# Substitutions in a minibinder against a bacterial GNAT family acetyltransferase

The target is a GNAT family acetyltransferase from bacteria.

Target sequence: MEYLETPRLILRLWKPEDIDPFHALCSDPEVMEYFPSTLSKEETIAFIERLKANQKKDGYSFMACERKDTGEFVGFVGLSYFTHPTHFSPCVEVGWRLAKKHWGHGFAPEASRAVVDYAFQSLKVSEVVAMTAVENWKSRRVMEKIGMTYNSADDFDHPKVADGHPLKRHVLYRIKPS

Starting binder sequence: PGEAIRRLPGFDIDQLRRLVRVAKLLLAGGGEGDVGKLPLSEAEKEVARMVVAMNDDERREYVIAALKEVVSYH

None of these binders has been made or assayed, so every structure and outcome is a prediction.

## K68L

Problem: What does K68L, in the binder's fifth helix, do?

Solution: The mutant is predicted to bind far worse than the start. K68 only grazes target A46, E49 and R50, yet with leucine no reliable binding pose emerges. This partly charged patch may suit a flexible, polar side chain better.

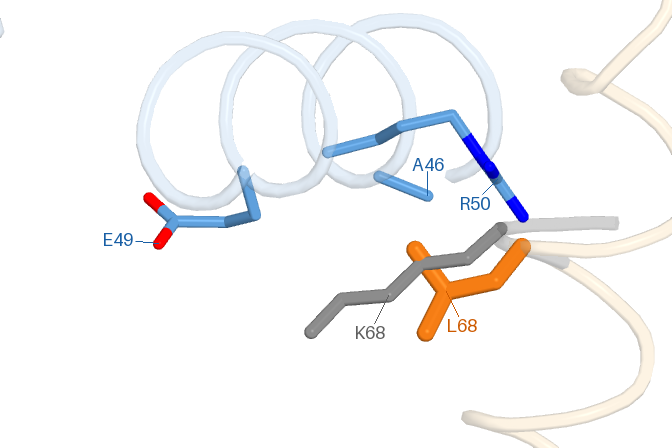
K68L beside target A46, E49 and R50, with the old side chain gray, the new one orange and target residues blue. Only one of the repeated predictions is pictured each time, with dashes for its possible hydrogen bonds; a bond that most other predictions lack is treated as absent in the text.

## I13E

Problem: How does I13E, in the second helix, fare?

Solution: Predicted binding is greatly reduced. I13 rests against target P36 and K160 and shares a backbone hydrogen bond with the latter. The mutant cannot be placed confidently, perhaps because glutamate puts a charge where nonpolar packing is needed.

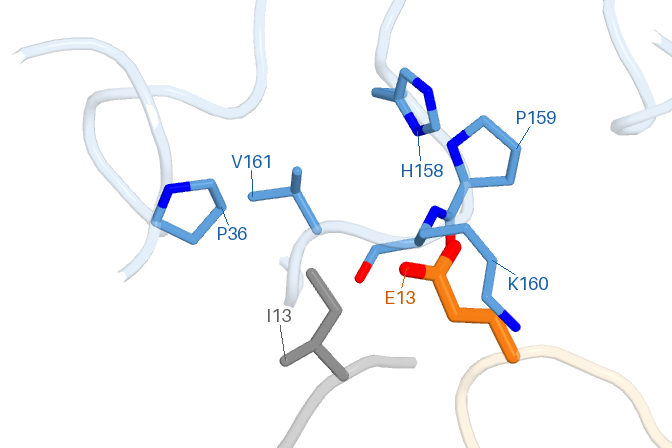
I13E overlaid on the earlier pose, near target P36, P159 and K160.

## L16F

Problem: What follows from L16F, a turn further along that helix?

Solution: It brings a large predicted loss. L16 just brushes target K160, and the mutant has no dependable pose. So light a contact explains little, though the ring might crowd the binder's own fold.

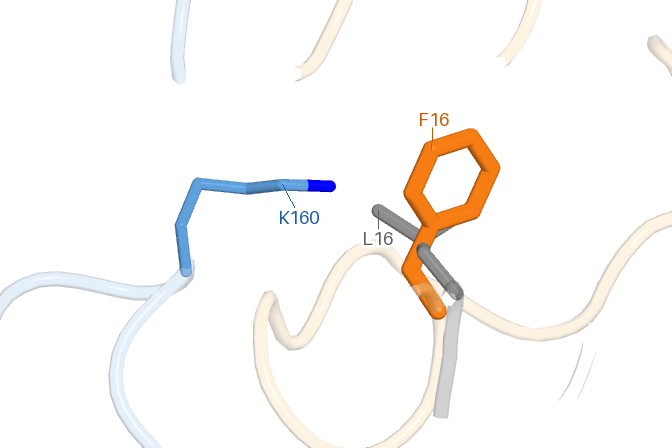
L16F overlaid on the earlier pose, beside target K160.

## Y73V

Problem: How does Y73V, at the end of the fifth helix, compare?

Solution: This is a much poorer predicted binder, and the start remains the current lead. Y73 nestles among target F35, P36, H158, K160 and V161 and hydrogen-bonds to H170. Valine probably cannot span that pocket, and no convincing complex results.

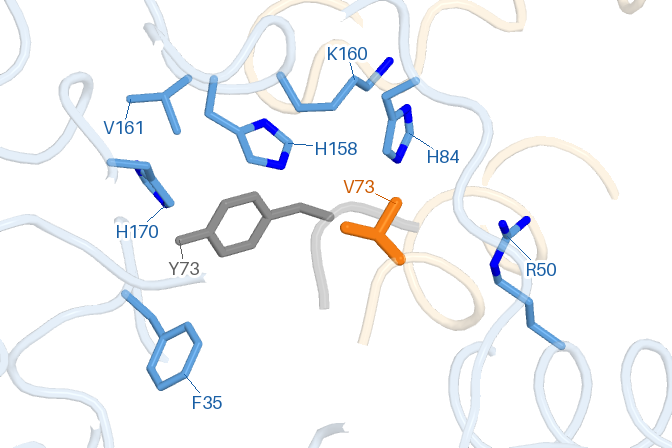
Y73V overlaid on the earlier pose, with target F35, H158, V161 and H170.

## V71T

Problem: What is the effect of V71T in the fifth helix?

Solution: Predicted binding is improved, and this mutant becomes the current lead. Valine lies against target E43 and F47. Threonine lies against target A46 and F47 and hydrogen-bonds to R50 through both side chain and backbone. Binder K68 now leans on that arginine too. Threonine seems to fit because it supplies a hydroxyl while keeping valine's size.

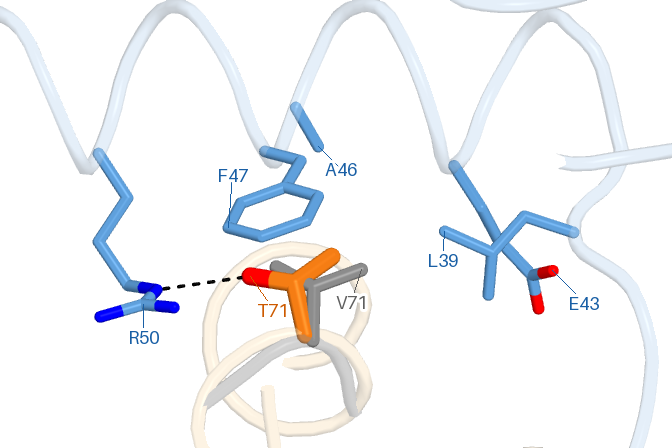
V71T among target E43, A46, F47 and R50.

## K68F

Problem: With T71 in place, what does K68F do?

Solution: The substitution is predicted to weaken binding severely. Lysine packs against target R50, whereas phenylalanine leaves the pose uncertain. Together with K68L, this suggests that hydrophobic residues are poorly suited here.

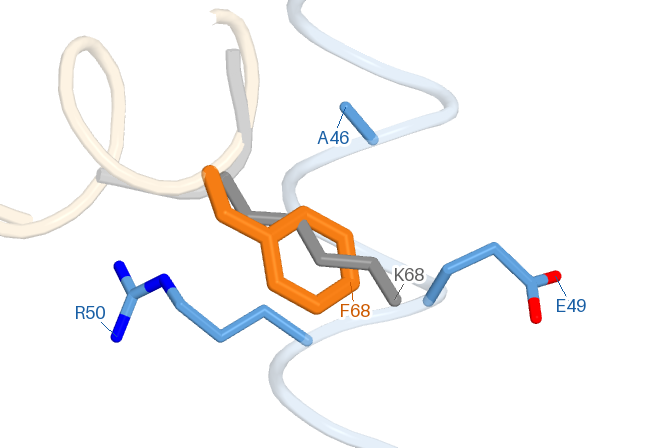
K68F beside target A46, E49 and R50.

## T71I

Problem: How does the current lead respond to T71I?

Solution: The mutant is predicted to bind much worse. Isoleucine loses threonine's hydrogen bonds to target R50 and makes no lasting contact of its own. The binder shifts, and its P9, F11 and D12 lose contacts with target K160. The missing hydroxyl and added bulk may both matter.

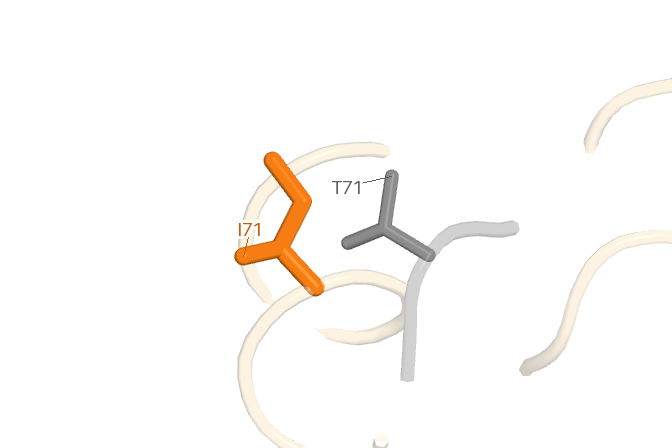
T71I, with the old binder overlaid on the new pose and no target residue near enough to draw.

## T71F

Problem: What happens with T71F at the same position?

Solution: Predicted binding is sharply reduced, and no trustworthy pose is found. The ring has no hydroxyl to offer target R50 and is probably too large for threonine's place beside target A46 and F47.

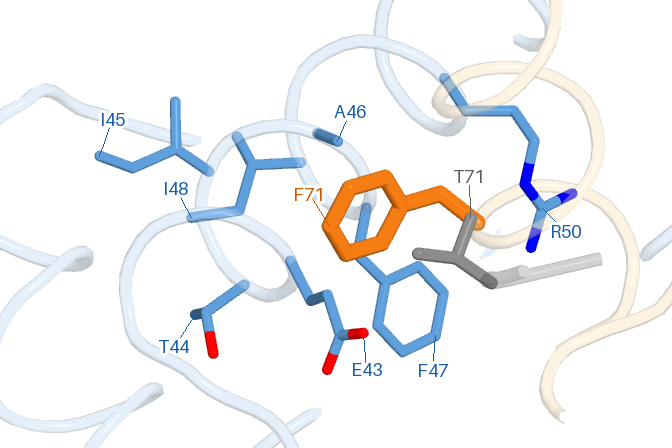
T71F overlaid on the earlier pose, with target E43, A46, F47 and R50.

## L38A and T71V

Problem: What comes of pairing L38A, in a binder loop, with T71V?

Solution: The pair gives a large predicted loss. Valine touches target E43, F47 and R50 without threonine's hydrogen bonds, and binder K68 loses its packing on R50. Binder position 38 has no persistent target contact as either residue. The reversion probably hurts, given V71T, but alanine might also loosen the fold.

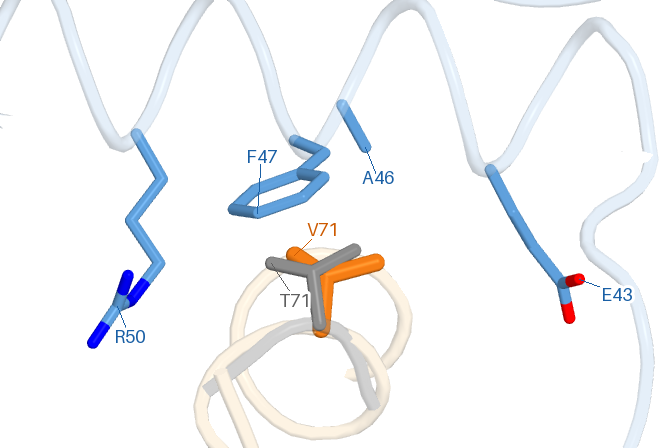
T71V among target E43, A46, F47 and R50.

## I13M

Problem: How does I13M change the picture in the second helix?

Solution: The mutant is a poorer predicted binder. Isoleucine's packing on target P36 and K160, and its backbone bond to K160, give way to glancing contacts with target S37 and K160. Methionine is also nonpolar, so isoleucine's branched shape appears to count.

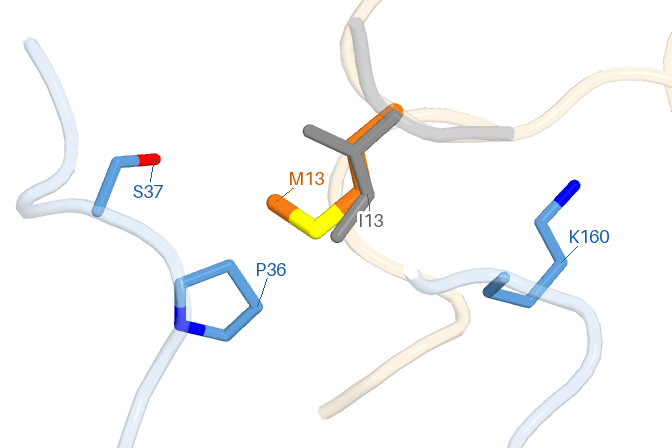
I13M beside target P36, S37 and K160.

## Y73K

Problem: What does Y73K do at the end of the fifth helix?

Solution: It is predicted to weaken binding greatly, leaving no credible pose. Lysine likely cannot reproduce the ring's broad packing or its bond to target H170, and it brings a positive charge to a pocket bordered by target K160.

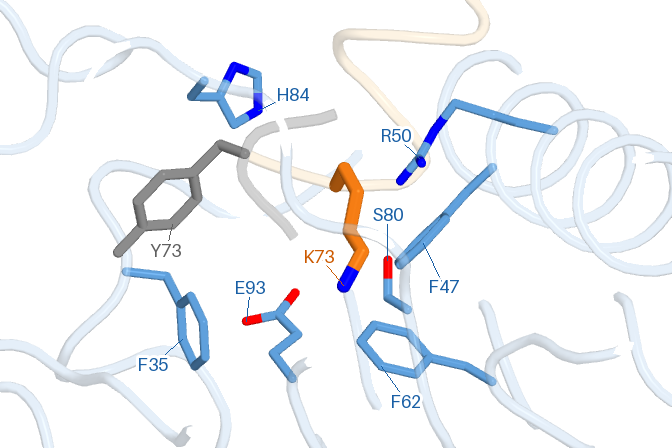
Y73K overlaid on the earlier pose, with target F35, F47, R50 and H84.

## V70N

Problem: How does V70N, in the same helix, turn out?

Solution: This mutant is predicted to bind far worse. V70 only skims target E43, so its contacts do not explain why the pose becomes unreliable. Asparagine may disturb the helix or its packing within the binder.

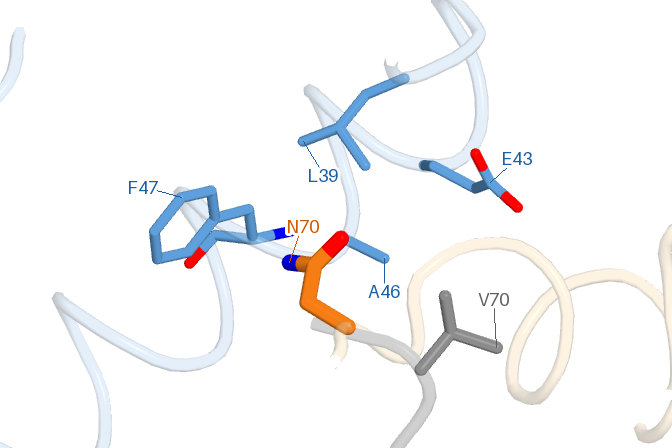
V70N overlaid on the earlier pose, near target L39, E43, A46 and F47.

## D12P and L67I

Problem: What do D12P, in the first loop, and L67I, in the fifth helix, do together?

Solution: Predicted binding is much reduced. D12 sits against target K160 and A162, while proline scarcely reaches A162. Isoleucine keeps leucine's contact with target E42 and adds E43. Elsewhere, binder I13 and K68 lose their packing on target K160 and R50, respectively. Proline may distort the loop, but neither substitution is tried alone.

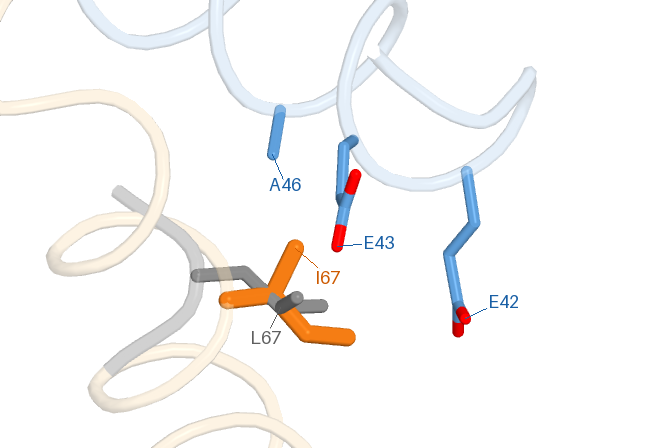
L67I beside target E42, E43 and A46.

## S72V

Problem: What is the result of S72V in the fifth helix?

Solution: The result is a far poorer predicted binder. S72 hydrogen-bonds through its backbone to target H84, and the mutant has no well-defined pose. A branched, nonpolar side chain may obstruct that close approach.

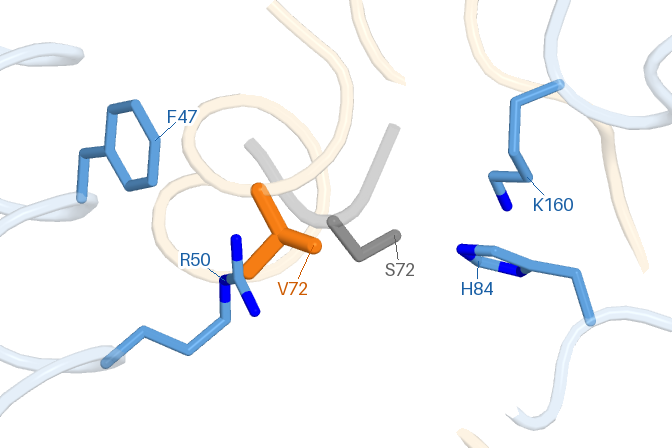
S72V overlaid on the earlier pose, with target F47, R50, H84 and K160.

## P9E and H74L

Problem: What do P9E, in the first helix, and H74L, at the C-terminus, do together?

Solution: They give a predicted gain, and both join T71 in the current lead. E9 keeps proline's backbone hydrogen bond to target K160. L74 retains histidine's packing on target F35 and L39, gives up packing on F47 and R97, and now bonds to R97 through its backbone. Binder L8 gains a backbone bond to target K160, and binder S72 adds a bond to target H84.

Leucine may suit its nonpolar neighbours, and removing proline may relax the first helix, but the two effects cannot be separated.

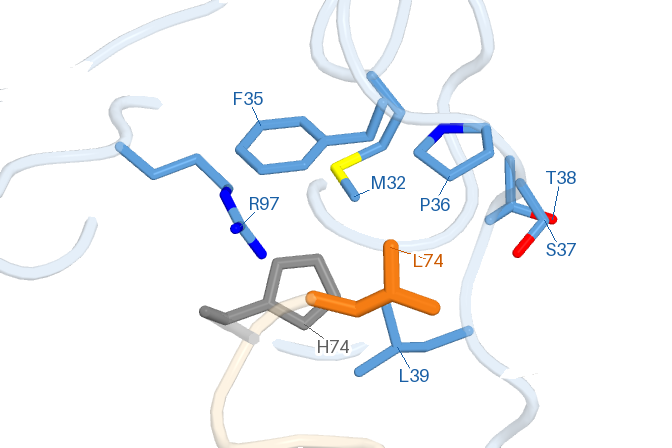
H74L among target M32, F35, L39 and R97.

## Y73M

Problem: With E9, T71 and L74 in place, how does Y73M fare?

Solution: The mutant is predicted to bind worse. Methionine still meets target P36, H158, K160 and V161 but loses F35 and H170, and binder S72 loses its backbone bond to target H84. A flexible nonpolar chain seems to replace only part of what tyrosine provides.

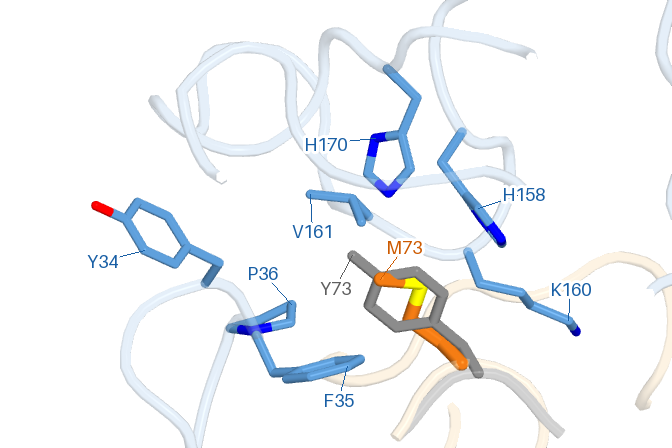
Y73M among target F35, P36, H158, K160, V161 and H170.

## The final design

The best design carries P9E, V71T and H74L and is predicted to bind far better than the start, with a confidently modelled interface.

Final sequence: PGEAIRRLEGFDIDQLRRLVRVAKLLLAGGGEGDVGKLPLSEAEKEVARMVVAMNDDERREYVIAALKEVTSYL

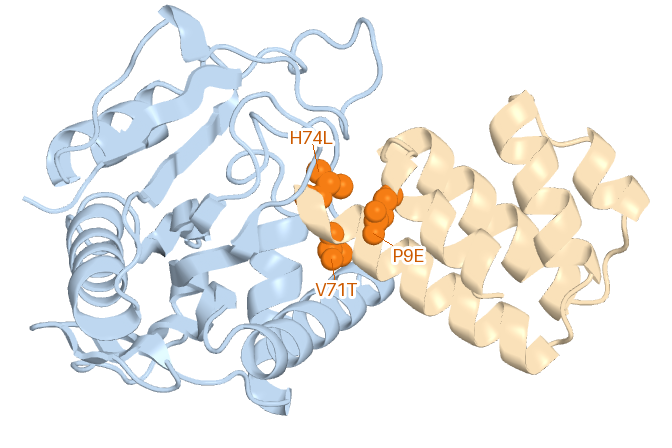
The whole final complex, with the target pale blue, the binder pale orange and side chains that differ from the start as orange spheres.

## What this target wants from a binder

The predictions favor an interface built around the binder's fifth helix. Position 73 prefers tyrosine, whose ring fills the pocket around target F35, P36 and H158 and whose hydroxyl can reach H170. Position 71 prefers a small hydrogen-bonding residue, threonine, facing target R50. Serine suits position 72 beside target H84, and lysine suits position 68 along target A46, E49 and R50. Leucine at 74, against target F35 and L39, is supported only in combination with E9.

The favored model also surrounds target K160 with backbone bonds from binder L8, E9, F11 and I13, packing from D12 and a salt bridge from E69. Binder R17 and K24 pair with target E43 and E42, respectively, although none of the binder's salt-bridging residues is varied.

The predictions argue against leucine or phenylalanine at 68, nonpolar residues at 71, valine at 72, and every replacement tried for I13 or Y73. They also disfavor L16F, V70N and the pairing of D12P with L67I. Light contact with the target does not make a position safe to change.